User: The target is the putative NAD(P)H nitroreductase YodC from Paenibacillus.

Target sequence: MSSISHTDFLTTVRERQAVKHFDPQHNLRHEEIQELLEIASTAPSAWNLQHWTYLAITDKAAKEKLLPIAYGQRQIVEASAVIAVLGNLQAHQHAEAIYDQAVQAGFMPEEVKTNLVRQIMNSYTNAPELAQEEAIRSASMAAMQLMLAAKARGLDSCPMGGYNASLLTEAFGVPRHLVPVMLVAIGKKTVPAHPSTRLPVEKTVIWNHF

Starting minibinder: MSKELREIKERDPEYFREVLISYVMDMPDADGLGYGPDMSNPEVAELYERLQKMTTEELIEVAIKAGVIEA

A model of the two together, with the target as the first chain:
Amino acid sequence: MSSISHTDFLTTVRERQAVKHFDPQHNLRHEEIQELLEIASTAPSAWNLQHWTYLAITDKAAKEKLLPIAYGQRQIVEASAVIAVLGNLQAHQHAEAIYDQAVQAGFMPEEVKTNLVRQIMNSYTNAPELAQEEAIRSASMAAMQLMLAAKARGLDSCPMGGYNASLLTEAFGVPRHLVPVMLVAIGKKTVPAHPSTRLPVEKTVIWNHF
Amino acid sequence: MSKELREIKERDPEYFREVLISYVMDMPDADGLGYGPDMSNPEVAELYERLQKMTTEELIEVAIKAGVIEA
């Protein structure tokens, strides 16, 4: 049985909302943020290349610098932390290390690793446009898991797509191989999230073919 | 009005106004990837300017009528 204060999984999934107002007096230690990111990092990814890099912004001065880049969205300065979730366009450079770990754990033989790593490296050479697609897709799954992890730990979050990616990269020194995917504010809400609706699920499901 | 909002109104009246304006402006962006209000849309920009000029009591009334807070 899970220890202490963990919320039921389906309750967590259903109750997670984009919270727009946070308690500026609530702080998160780096260890608490790392714990959330460890959970988020159990997300799946293309070839298990784990395409995410997190820029964790907790300093008041860094939040103030980010605020205009994020078009004045106040959750930037109110939240305990803002995580810039970045997609690694060169995640294939992880392949050797990731699959060596799989060999050491007994999940595959060395020859399978060698062939798989070669396939991954060739794929990135031959289809460079897919590198961005896979980085964004994989990092977005980690971002969704981060928001669920925050909710399960009694925190609140807000994903943001409204920011100037070029200014973010320049202001924070983001390397060229990392693309901003979204910002995630994490903290404690001060007011309820706005109500939201969803289309009936049957309107989104097409069985077998169009 | 919720207990949390009443407490904010007493402690920090300027922040309370910001919260109400945010509630009214952000309703269409509920549980989305926050892009902020689309200020390039003149109707959105005009709404923002009107809300900024309201008294706190007028903001409360607008927010209640919009259904973004309870009476």

Expert: Every structure and every effect on binding discussed here is predicted by computation, not measured.

User: What does the binder mutation D26Y do in the first trial?

Expert: Predicted affinity stays about level, so the starting design stands. Asp26, on the binder's second helix, only grazes target Lys20. Tyrosine rests against that lysine, which also gains hydrogen bonds to the backbone of binder Asp29 and Ala30, but the extra contacts bring no clear benefit.

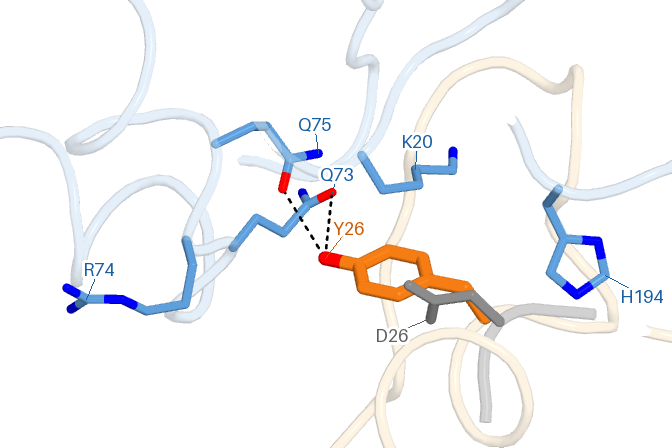
D26Y near target Lys20, with the old side chain in gray, the new one in orange and target residues in blue. In every panel, a dashed line is a polar contact in that particular model; the text follows the consensus of the predictions, so the two can differ.

User: What about G36P?

Expert: It ranks higher and becomes the best design so far. Gly36, in the binder's interface loop, hardly reaches target Gln73, whereas proline lies against both Gln73 and Tyr71. Binder Tyr23 gains a backbone hydrogen bond to target His194, and the bond to target Gly161 passes from binder Gly34 to Leu33. The ring probably adds contact surface while stiffening the loop.

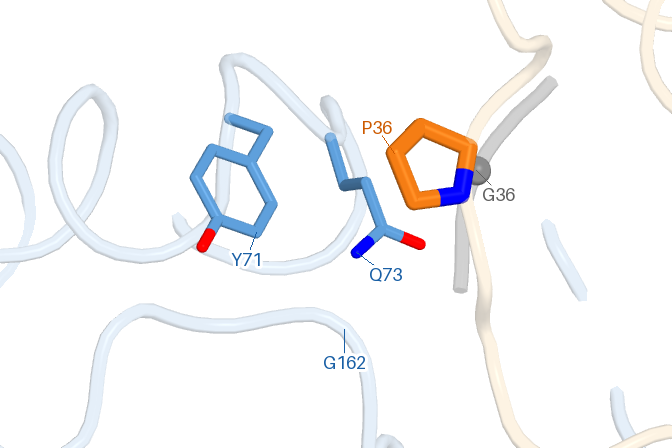
G36P beside target Tyr71, Gln73 and Gly162.

User: With Pro36 in place, how does Y15K fare?

Expert: It scores about the same and is not kept. On the binder's second helix, Tyr15 hydrogen-bonds to target Glu78, and lysine makes a salt bridge there instead. Binder Val19 loses contact with target His21, so the changes may cancel.

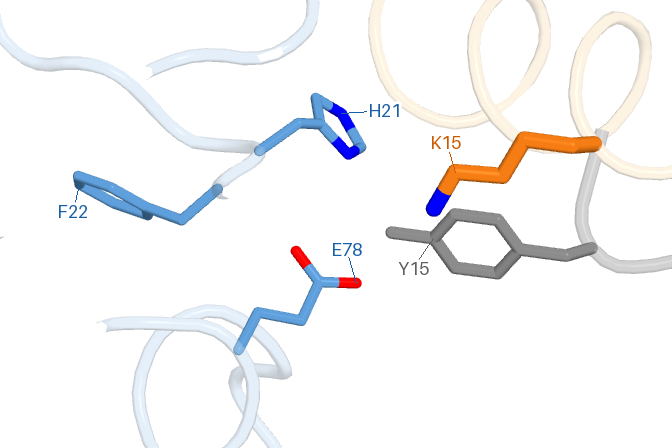
Y15K with target His21, Phe22 and Glu78.

User: And G32F?

Expert: Predicted affinity decreases sharply. Gly32 in the binder loop lightly touches target Ala18 and Pro159, and with phenylalanine the binder cannot be placed reliably. There may be no room for a ring, or the loop may need a backbone shape that glycine adopts most easily.

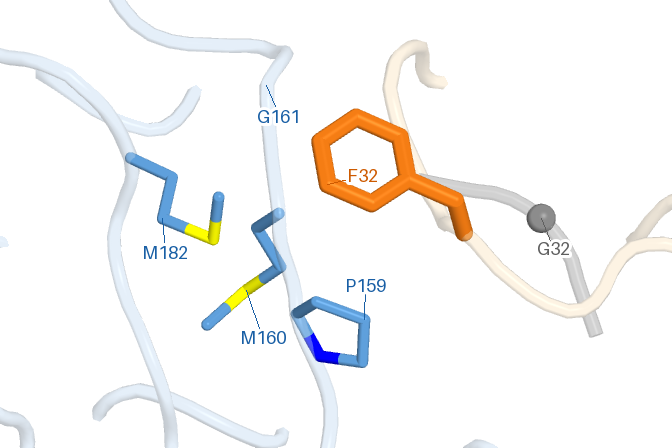
G32F near target Pro159, Met160 and Gly161.

User: What happens with Y15D, D26T and G32V together?

Expert: The variant ranks far lower, with no dependable bound structure. Aspartate could repel target Glu78, the partner of binder Tyr15, while valine again adds bulk at binder position 32. Binder Asp26 has only marginal contacts to lose, with target Lys20 and His194. The trial cannot single out any one mutation.

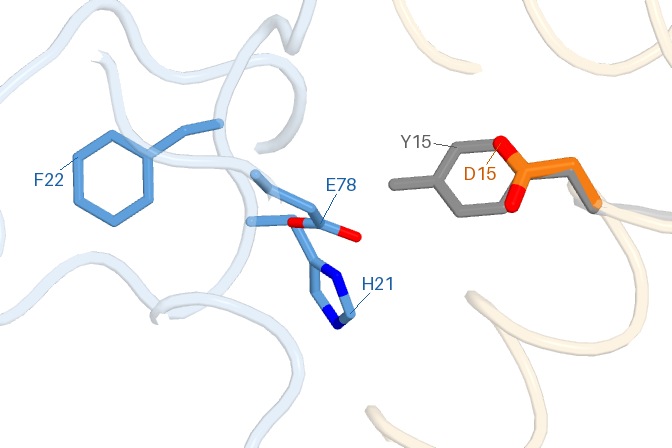
Y15D near target His21 and Glu78, with the variant laid onto the earlier design's pose.

User: How about D31N?

Expert: This mutation is expected to reduce affinity. Asp31 in the binder loop forms salt bridges with target Arg16 and Arg198 and a hydrogen bond to the backbone of target Ala18. Asparagine gives these up, instead touching Arg198 and hydrogen-bonding to target Ser196, and binder Tyr23 loses its backbone bond to target His194. Since the side chains are similar in size, the missing charge is the likely cause.

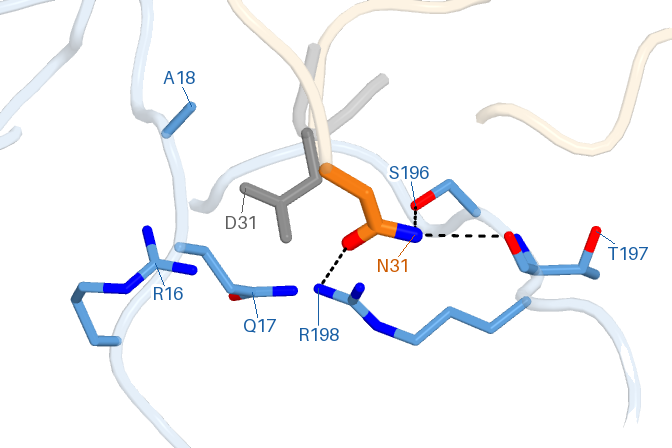
D31N among target Arg16, Ala18, Ser196 and Arg198.

User: What do S2A, Y15K and G34A do as a set?

Expert: The ranking hardly moves, and none is carried forward. Near the binder's N-terminus, Ala2 meets target Pro192 more fully than serine does, and Lys15 again pairs with target Glu78. In the loop, Ala34 trades glycine's backbone bond to target Gln73 for one to target Gly161 and touches target Met160. Other contacts come and go, apparently in balance.

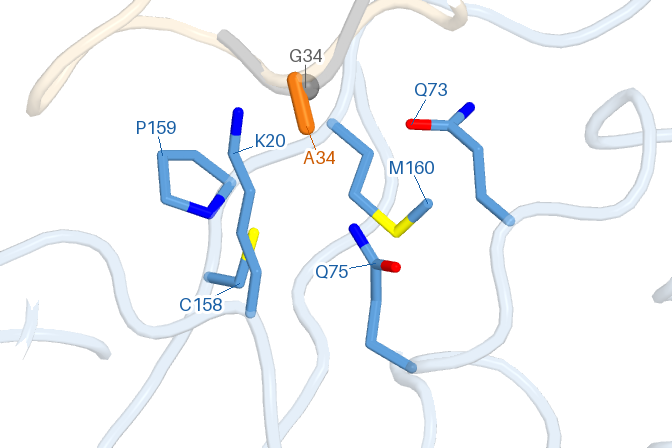
G34A with target Gln73, Pro159 and Met160.

User: What is the effect of Y23V?

Expert: Predicted affinity is essentially unchanged, so tyrosine stays. From the binder's second helix, Tyr23 contacts target Val191 and His194 and makes hydrogen bonds with Pro192 and His194. Valine keeps only the Val191 contact. New packing may compensate, with binder Ile8 against target Thr190, and binder Met27 and Val68 against target His194.

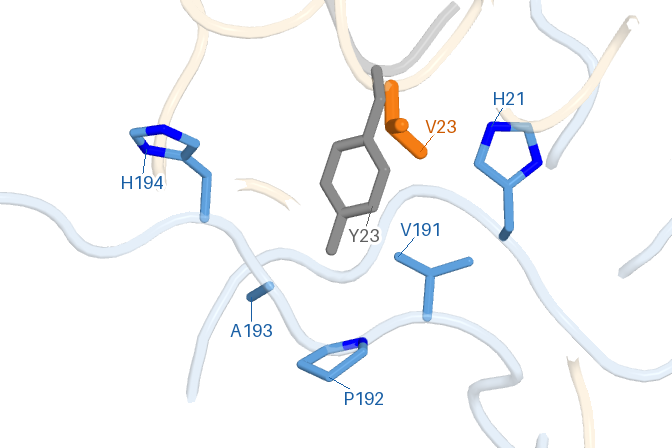
Y23V alongside target Val191, Pro192 and His194.

User: And A30G, L33F and P36E combined?

Expert: They score far below the best design so far, leaving the binding mode uncertain. All three replace binder loop residues that sit against the target: Ala30 on its His194 and Ser196, Leu33 on its Pro159, and Pro36 on its Tyr71 and Gln73. Glycine and glutamate could loosen the loop and phenylalanine could crowd it, but their effects cannot be separated.

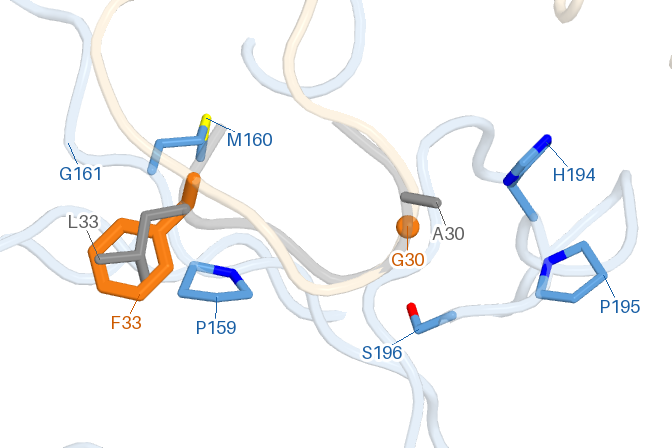
L33F and A30G with target Pro159, Gly161, His194 and Ser196.

User: What comes of I8L, Y15K and M27A?

Expert: Predicted affinity increases, and all three join Pro36 in the best design so far. Binder Lys15 replaces a hydrogen bond to target Glu78 with a salt bridge. Leu8, on the binder's first helix, still only brushes target Val191, and Ala27, on the second, is as marginal to target His194 as methionine. Y15K alone is neutral, so the contacts do not explain the gain.

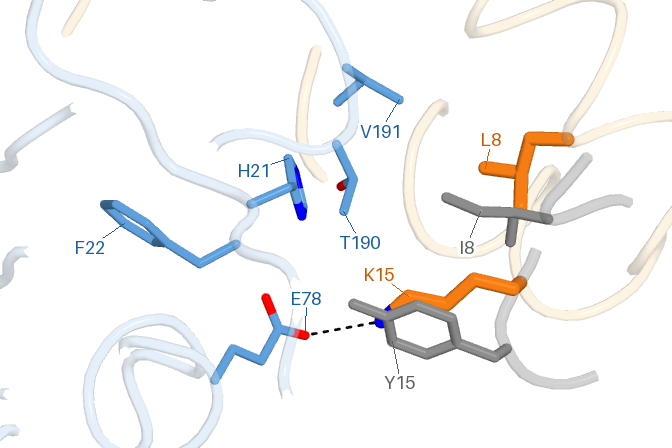
Y15K and I8L with target Glu78, Thr190 and Val191.

User: From that design, what does A63N do?

Expert: It ranks far higher and is kept. Neither alanine nor asparagine at this site on the binder's fourth helix has a lasting contact with the target. Elsewhere, binder Leu5 and Ala27 settle against target Pro192 and His194 respectively, while binder Tyr23 leaves target Val191 and binder Ala30 leaves target Ser196. The helices may adjust subtly, though these exchanges do not account for so large a gain.

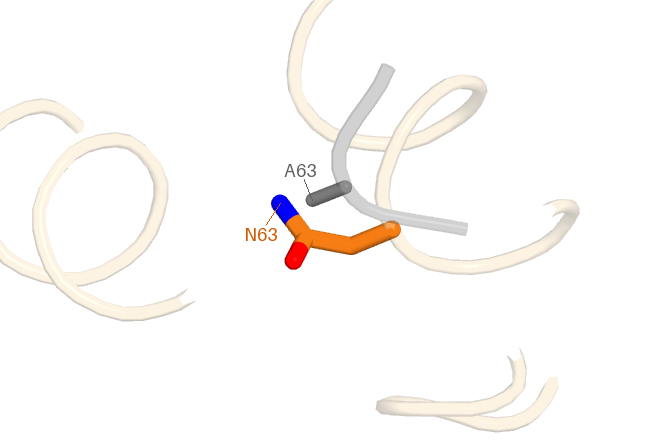
A63N on the binder, with no target residue close enough to be drawn.

User: How does S22E compare?

Expert: It scores below the best design so far. Serine and glutamate both hydrogen-bond to target His21 from the binder's second helix. Binder Leu5 loses contact with target Val191, but other contacts appear, so the cause is unclear. The longer, charged side chain may simply cost more to hold in place.

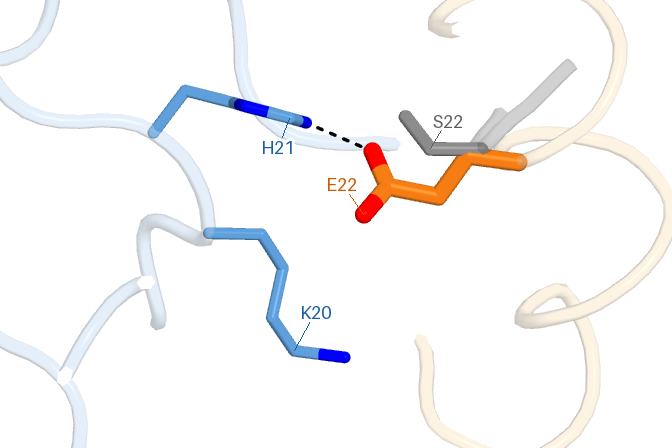
S22E next to target Lys20 and His21.

User: What about K15Q?

Expert: The two designs rank about equally, and lysine stays. Glutamine gives up the salt bridge to target Glu78 and merely skims target His21, which suggests that this bridge contributes little.

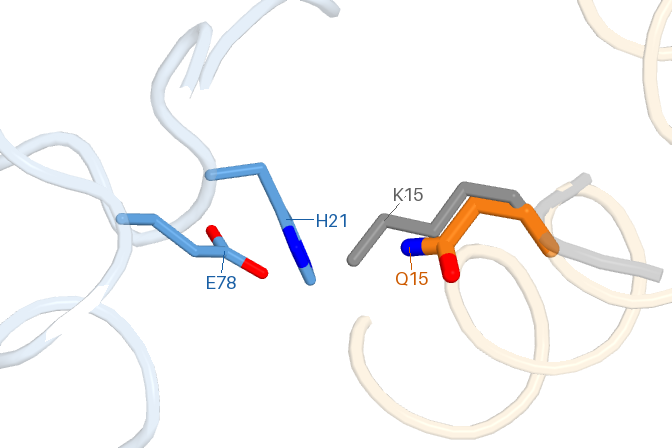
K15Q with target His21 and Glu78.

User: What follows from Y23R, A27I and R50K?

Expert: Together they are expected to reduce affinity greatly. Binder Arg23 preserves tyrosine's contacts with target Pro192 and His194, and position 50, on the binder's third helix, has no stable target contact either way. Binder Ile27 engages His194 less than alanine does, and binder Leu5 loses Pro192. Disturbed helix packing is plausible, but no single mutation can be blamed.

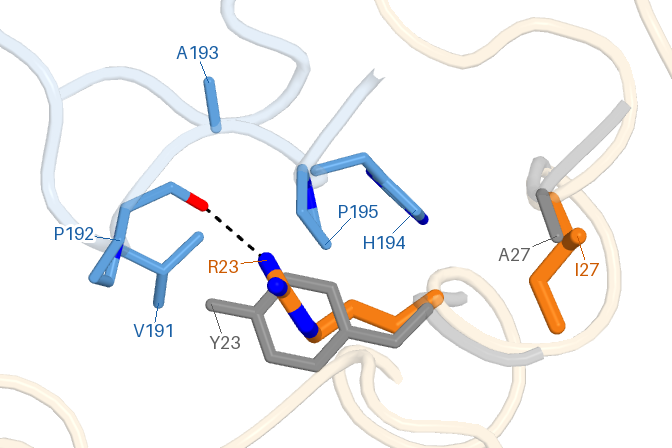
Y23R and A27I beside target Val191, Pro192 and His194.

User: And D31V?

Expert: Predicted affinity decreases steeply. Valine cannot pair with target Arg16 and Arg198, and the binder shifts, putting Val31 against target Pro159 and Met160. The salt bridge from binder Asp29 to target Lys20 also disappears. Like D31N, this points to a need for negative charge here.

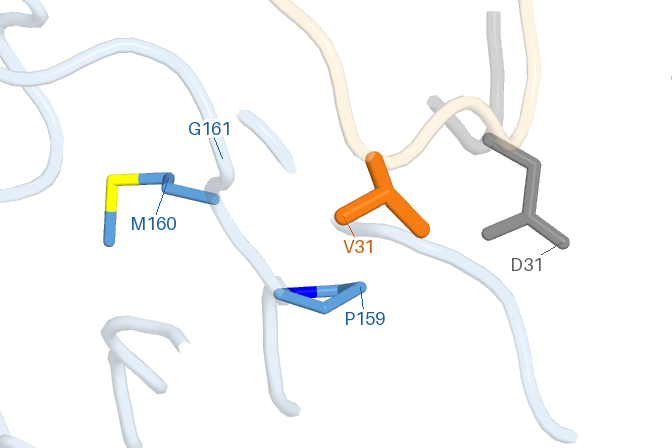
D31V near target Pro159, Met160 and Gly161, with the old binder laid onto the new pose.

User: What does A30P do?

Expert: It ranks lower. In the binder loop, proline keeps alanine's contact with target His194 and adds target Ser196, while binder Asp26 gains a salt bridge to target Lys20. These contacts do not explain the decline, though proline may strain the backbone just before binder Asp31.

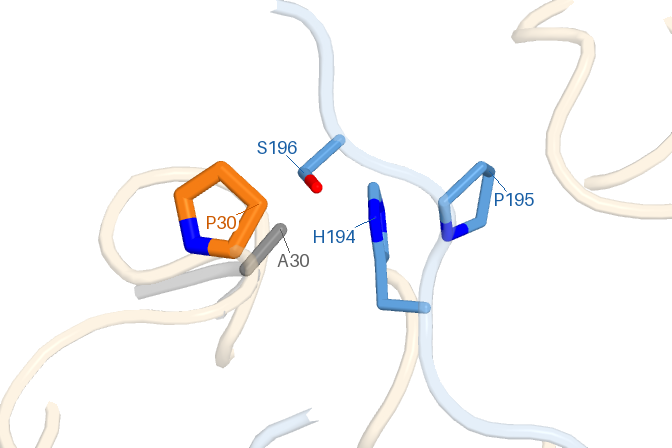
A30P with target His194, Pro195 and Ser196.

User: Which design is best overall?

Expert: The one carrying I8L, Y15K, M27A, G36P and A63N, which ranks far higher than the start and has a confidently predicted interface.

Final sequence: MSKELRELKERDPEKFREVLISYVMDAPDADGLGYPPDMSNPEVAELYERLQKMTTEELIEVNIKAGVIEA

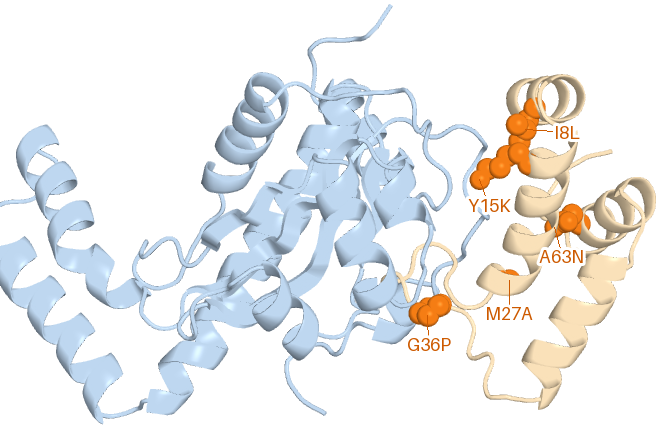
The final complex, with the target in pale blue, the binder in pale orange and side chains that differ from the start as orange spheres.

User: What does this target want from a binder?

Expert: The predictions favor a binder loop anchored by negatively charged Asp31 against target Arg16 and Arg198, with Pro36 resting on target Tyr71 and Gln73. Between them, binder position 32 does best as glycine, and the backbone of Leu33 and Gly34 bonds to the target stretch from Pro159 to Gly162. Binder Asp29 pairs with target Lys20, though no trial tests it.

They also favor the small Ser22 over glutamate beside target His21, and Ala30 over proline beside target His194. Binder Asn63 helps, apparently indirectly, and Leu8, Lys15 and Ala27 help as a group. Binder position 15 accepts tyrosine, lysine or glutamine, and position 23 tolerates valine. The clearest things to avoid are removing the charge at binder position 31 and adding bulk at 32.